# Side-chain swaps in a nanobody against an FeS cluster biogenesis domain

The target was a bacterial FeS cluster biogenesis domain-containing protein, and the binder was a 125-residue nanobody.

Target sequence: MITLTDAAATYIRALLTKKGDHAEFRLSLKKTGCSGYSYAPNVIAQLNDNDICVETDKGLKIYLDSRYTDYLKGLVIDYRDENTMGLKQKRLVFINPNEESRCGCGESFNIEK

Starting nanobody: QVQLVESGGGSVQAGGSLRLSCAASGNTDSIKVLGWFRQGPGKEREGVASILREYNVAYYTDSVKGRFTISQDNAKNTIYLQMNSLKPEDTAMYFCAGKSSYGGRLLRPSNYDYWGRGTQVTVSS

The target's site combined strand residues V76, D78, R80 and I95 with loop residues including T3, T5, G74 and the stretch from N96 to S101. The nanobody met it through CDR2 and CDR3. Numbering runs sequentially along each chain, without an antibody scheme.

All structures and binding effects were computed, not measured. Each mutant was built on and compared with the current lead, the best design up to that point, and its swaps were kept only if it took over that role. Swaps always refer to binder residues.

## 1. Y59L/G104S

In CDR2, the binder's Y59 hydrogen-bonded to the backbone of target G74 and lay against G74 and P97. In CDR3, G104 only grazed target E99 and E100. Binding-wise, Y59L/G104S was predicted to be severely impaired. No reliable bound arrangement emerged. Leucine cannot make tyrosine's side-chain hydrogen bond, but the serine may also have contributed.

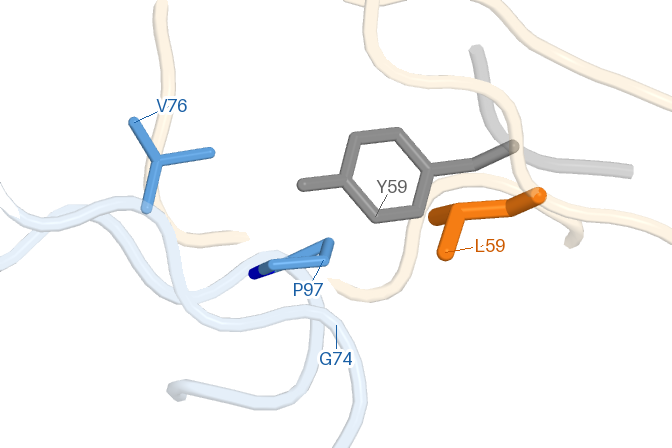
Y59L beside target G74, V76 and P97, with the old side chain in gray, the new one in orange and target residues in blue. Here and below, any dashes link polar atoms that lie close in one sampled model; the text counts only contacts that most of the models share.

## 2. Y59F/Y102F

These swaps removed the hydroxyls from Y59, the partner of target G74, and from CDR3's Y102, which rested on target I95. The mutant was flagged as probably far looser than the current lead. The model could not place it with confidence. Both rings remained, so at least one hydroxyl seemed important, plausibly the one bonded to G74.

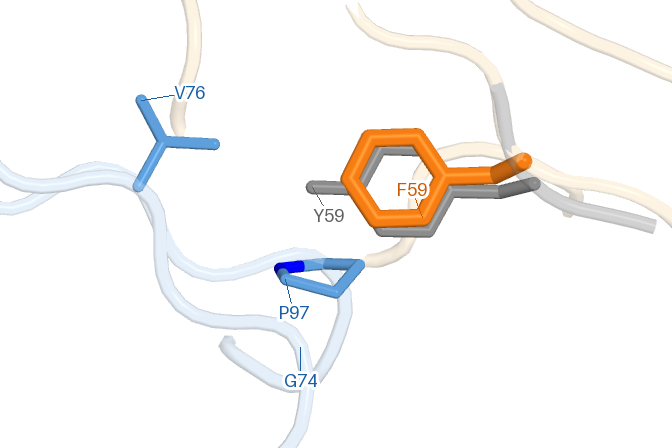
Y59F with target G74, V76 and P97.

## 3. V57L

The binder's V57, in CDR2, sat against target V76. The V57L mutant was expected to bind much less tightly than the current lead. Its placement was too uncertain to read contacts from. Leucine is also hydrophobic, but it is longer and branches farther from the backbone, so this spot may have required valine's compact shape.

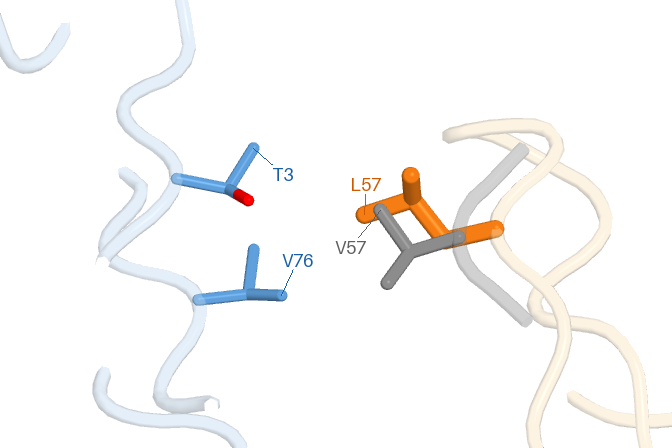
V57L near target T3 and V76.

## 4. L106V

In CDR3, L106 leaned on target P97. When L106V was tried, modelled binding rose, and this mutant became the current lead. V106 kept the P97 contact and added a backbone-to-backbone hydrogen bond with it, while binder R105 gained contact with target N98. The change in shape may have let the two backbones settle closer together.

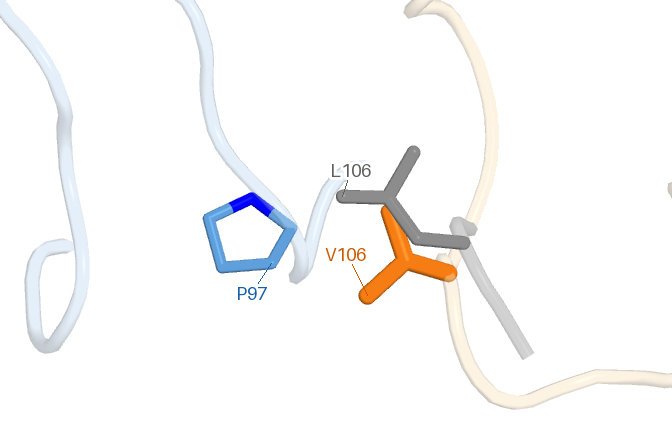
L106V against target P97.

## 5. V57H/G104P

In the current lead, V57 touched target T3 and V76, and G104 brushed P97, E99 and E100. With V57H/G104P, the modelled complex seemed far more loosely bound. No dependable pose was found. Histidine may have crowded the spot that had also disfavored leucine, and proline may have constrained CDR3, but their effects could not be separated.

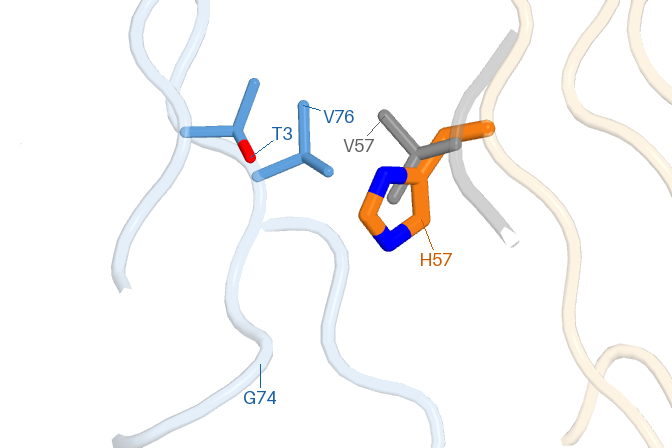
V57H near target T3, G74 and V76.

## 6. Y55A/Y59L

CDR2's Y55 nestled against target T5, V76, D78 and I95 and hydrogen-bonded to D78 and R80, while Y59 held G74 and P97. The predicted affinity of Y55A/Y59L fell sharply relative to the current lead. The binding mode became uncertain. Removing both rings and both hydroxyls probably left CDR2 with too little grip.

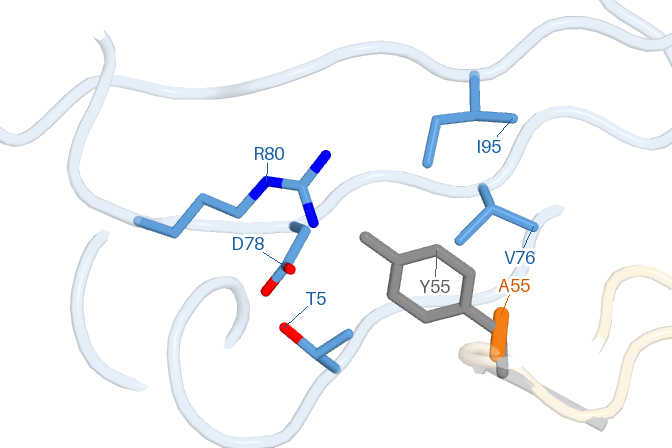
Y55A, laid onto the earlier design's pose, with target T5, V76, D78, R80 and I95.

## 7. S30I/V106F

S30, in CDR1, had no lasting contact with the target, whereas V106 touched target P97 and bonded to its backbone. Predicted binding of S30I/V106F was improved, making it the current lead.

I30 stayed out of contact, but F106 spread across target I95, N96 and P97. The backbone bond at 106 disappeared, as did binder R105's contact with N98 and a salt bridge from binder R108 to target E112. The ring's wider coverage may have outweighed these losses, although an indirect effect of I30 remained possible.

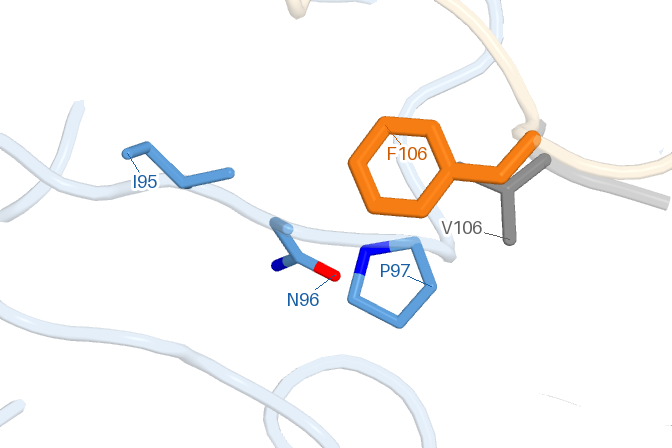
V106F with target I95, N96 and P97.

## 8. Y102M/F106Y

The binder's Y102 and F106 both touched target I95, with F106 also covering N96 and P97. Y102M/F106Y came out as probably looser than the current lead. M102 still reached I95, but Y106 retained only P97, and the return of the R108 bridge to target E112 did not compensate. The added hydroxyl may have displaced the ring, though methionine could have shared the blame.

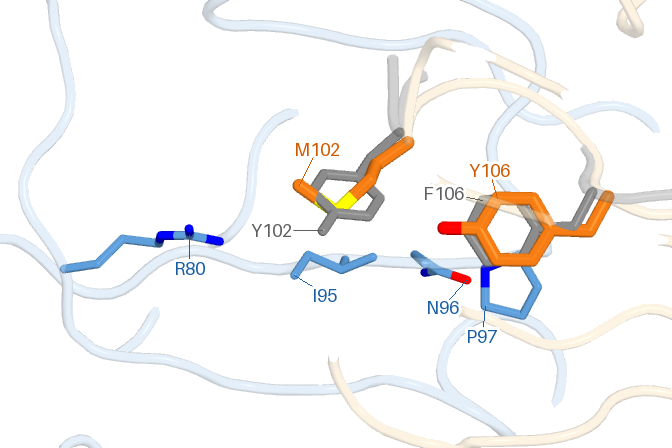
F106Y and Y102M with target R80, I95, N96 and P97.

## 9. D29S/G103H

Neither D29 in CDR1 nor G103 in CDR3 made steady contact with the target. The D29S/G103H mutant was expected to bind about as well as the current lead, which stayed in place. S29 made no stable contact, while H103 lay against the target's R102 and hydrogen-bonded to it. Exposed polar groups already interact well with water, which may explain why the new bond brought no net gain.

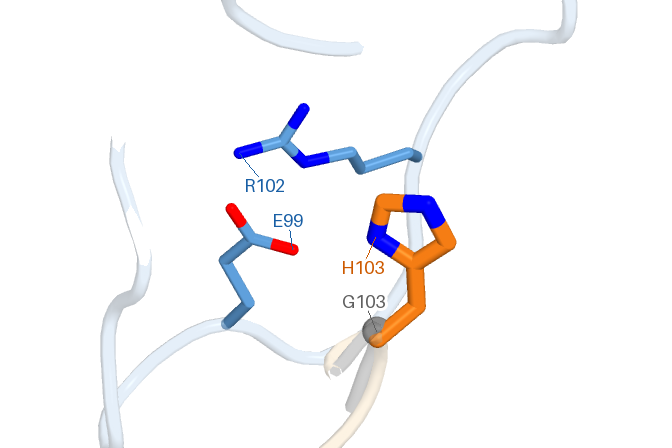
G103H near target E99 and R102.

## 10. Y55N/G104K

Y55 bridged the target's T5, V76, D78, R80 and I95, and G104 lightly touched E99 and E100. With Y55N/G104K in place, binding dropped steeply, according to the model. No trustworthy complex resulted. Asparagine can form hydrogen bonds but lacks tyrosine's reach and broad face, and any attraction between lysine and the nearby glutamates was apparently insufficient.

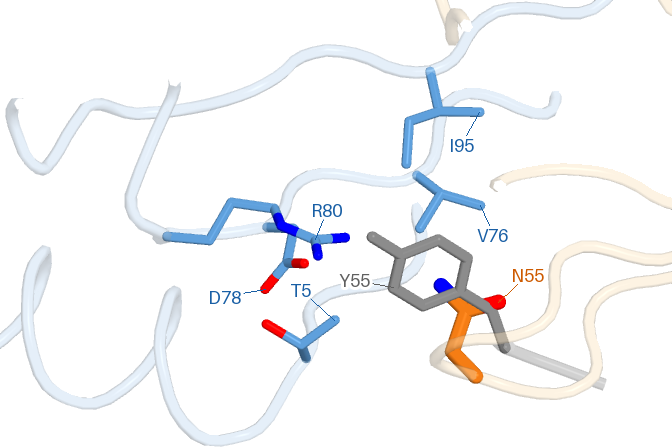
Y55N among target T5, V76, D78, R80 and I95.

## 11. Y102G

This swap deleted the binder side chain at 102, which had rested on target I95. With Y102G, the predicted complex seemed more loosely bound. G102 lost touch with the target, and binder F106 slipped off I95 too. Binder L52 picked up V76 and I95, and R105 regained N98, without making up the difference. The tyrosine probably both covered I95 and helped position F106.

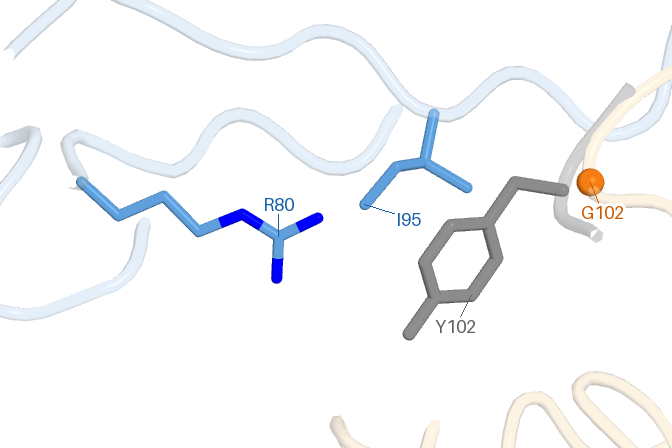
Y102G near target R80 and I95.

## 12. V33I/G103H

V33 in CDR1 and G103 in CDR3 both lacked steady target contacts. Computed affinity increased for V33I/G103H, which took over as the current lead.

I33 remained off the interface, and H103 only skimmed target E99 and S101, so the contacts did not explain the gain. Because G103H had brought no benefit alongside D29S, I33 or the combination may have helped by supporting the loops.

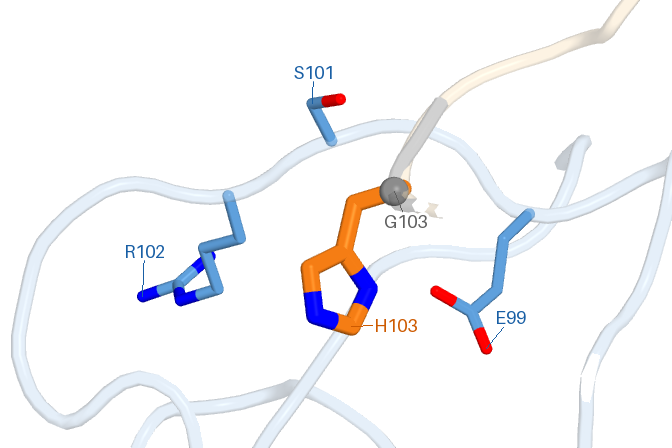
G103H with target E99, S101 and R102.

## 13. Y55H/Y59R

Both CDR2 tyrosines were replaced: Y55, centered among target T5, V76, D78, R80 and I95, and Y59, on G74 and P97. In binding terms, Y55H/Y59R was predicted to be heavily impaired.

H55 kept V76 and the hydrogen bond to D78 but lost T5, I95 and R80. R59 kept the G74 bond and the P97 contact, though it no longer lay against G74. Binder L52 and R105 gained V76 and E112, respectively. Preserving some hydrogen bonds apparently could not replace the tyrosines' full fit.

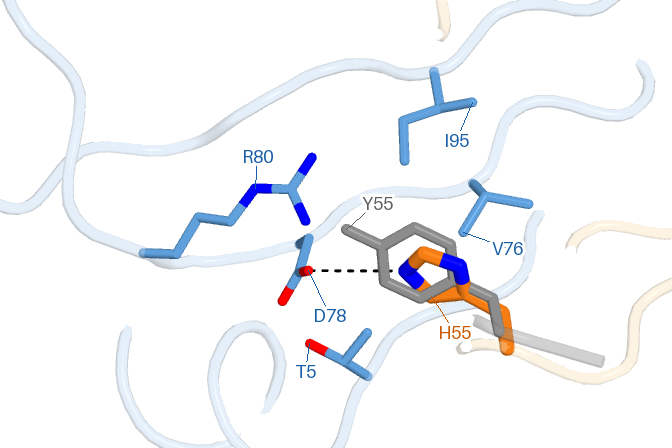
Y55H with target T5, V76, D78, R80 and I95.

## 14. Y59N/Y102F

Y59 bonded to target G74 and touched P97, while Y102 covered I95. Y59N/Y102F was flagged as probably looser than the current lead. N59 lost G74 and scarcely reached P97. F102 stayed on I95, although binder F106 left it and L52 gained V76. Asparagine's short reach was a likely cause, but the shift in CDR3 may also have mattered.

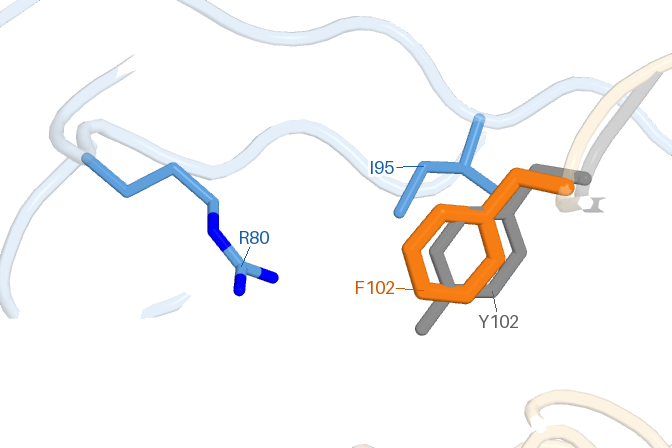
Y102F beside target R80 and I95.

## 15. G104I/R105S

G104 grazed target E99 and E100. Its neighbor R105 lay along E100, formed a salt bridge with it and shared a backbone hydrogen bond with E99. G104I/R105S was expected to bind less tightly than the current lead.

I104 settled against target E100 and S101, while S105 kept only the backbone bond. Losing the charge pair probably cost more than isoleucine added, though neither swap was tested alone.

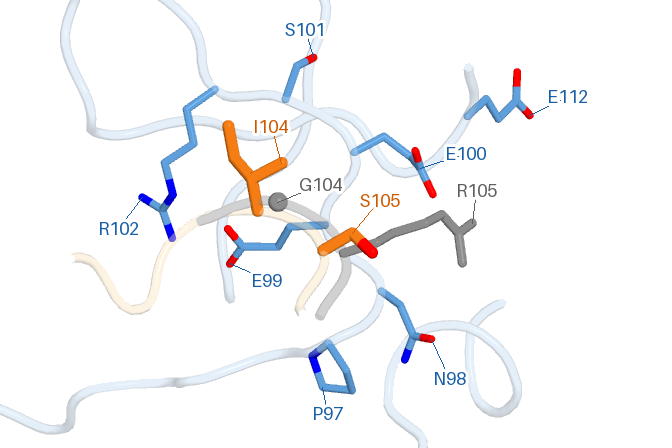
R105S and G104I along target P97, N98, E99, E100, S101, R102 and E112.

## 16. Y55S

Here Y55, with its contacts to target T5, V76, D78, R80 and I95, was changed alone. Modelled binding plunged with Y55S. S55 made only a glancing contact with V76, and binder L52's new contact there was no remedy. Serine has a hydroxyl too, but it probably needed tyrosine's ring to reach D78 and R80 and to cover the surface between.

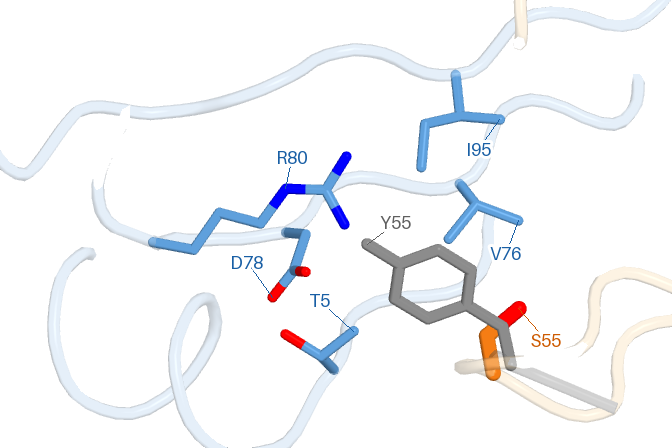
Y55S with target T5, V76, D78, R80 and I95.

## 17. K32R/H103Y

K32 in CDR1 had no persistent target contact, and H103 skimmed target E99 and S101. With K32R/H103Y, the modelled complex seemed about as tightly bound, so the current lead was retained. R32 stayed out of contact, while Y103 leaned on the target's R102. As in mutant 9, reaching that arginine gave no evident advantage, suggesting a tolerant edge of the interface.

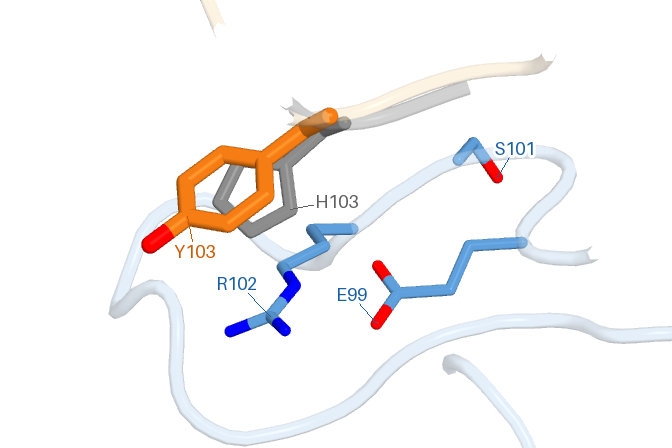
H103Y near target E99, S101 and R102.

## 18. F106L

F106 spanned target I95, N96 and P97, and this swap restored the starting residue. Predicted affinity decreased greatly relative to the current lead. L106 touched only P97. Leucine offered neither the ring's coverage nor the backbone bond seen with valine, which supported a direct role for phenylalanine.

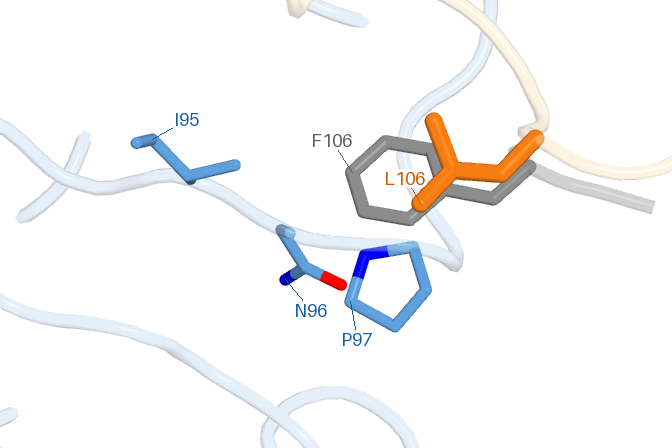
F106L with target I95, N96 and P97.

## 19. F106N

The same ring over target I95, N96 and P97 was exchanged for a small polar amide. Binding-wise, F106N was predicted to be impaired. N106 kept only P97, while binder L52 gained V76. Lost coverage was again the likely cause. The contacts did not clearly explain why asparagine cost less than leucine, but hydrophobicity alone evidently did not govern this position.

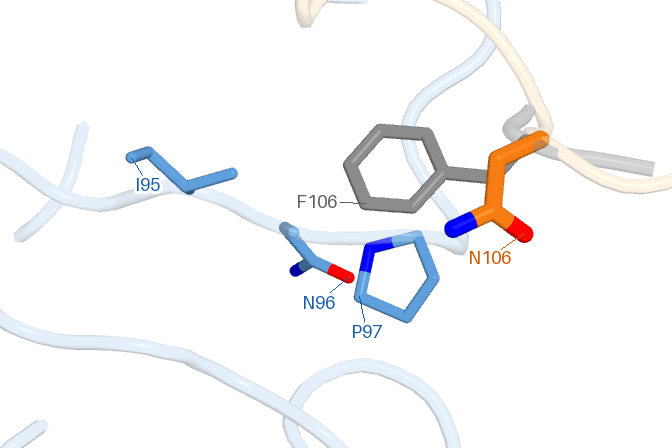
F106N with target I95, N96 and P97.

## The overall best design

Mutant 12 finished as the best design, carrying S30I/V33I/G103H/L106F relative to the start. It was predicted to bind far better than the starting nanobody, with a confidently modelled interface.

Final nanobody: QVQLVESGGGSVQAGGSLRLSCAASGNTDIIKILGWFRQGPGKEREGVASILREYNVAYYTDSVKGRFTISQDNAKNTIYLQMNSLKPEDTAMYFCAGKSSYHGRFLRPSNYDYWGRGTQVTVSS

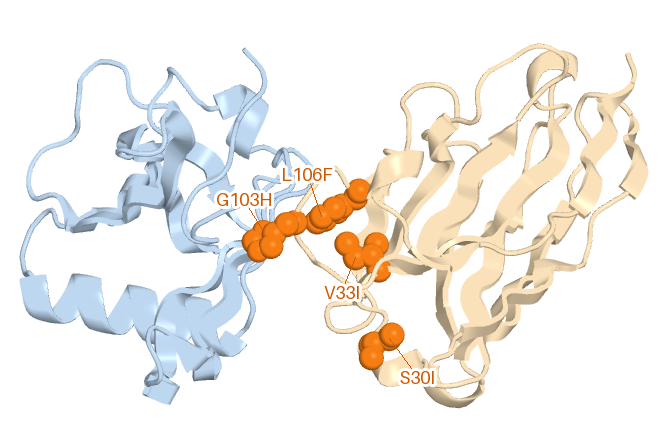
The whole final complex, with the target in pale blue, the binder in pale orange and side chains that differ from the start as orange spheres.

## What this target wants from a binder

In CDR2, the predictions favored tyrosine at 55, with its ring against the target's T5, V76, D78 and I95 and hydrogen bonds to D78 and R80. They favored a compact valine at 57 on V76, and tyrosine at 59 bonded to the G74 backbone, although 59 was never changed alone. Binder E54 paired with target R80 but sat near the like-charged D78, and was not varied.

In CDR3, they favored tyrosine at 102 over target I95 and phenylalanine at 106 across I95, N96 and P97. Arginines at 105 and 108 complemented target E100, though 108 went untested. Position 103 accepted several side chains, and the isoleucines at 30 and 33 accompanied gains without steadily touching the target.

The predictions argued against shrinking the aromatic residues, enlarging V57 or giving up the charge at 105. Glycine remained the cautious choice at 104, where every replacement came with a second swap in a losing mutant. New contacts at the edge did not reliably help, and preserving the fit around target V76, I95 and P97 appeared to matter more.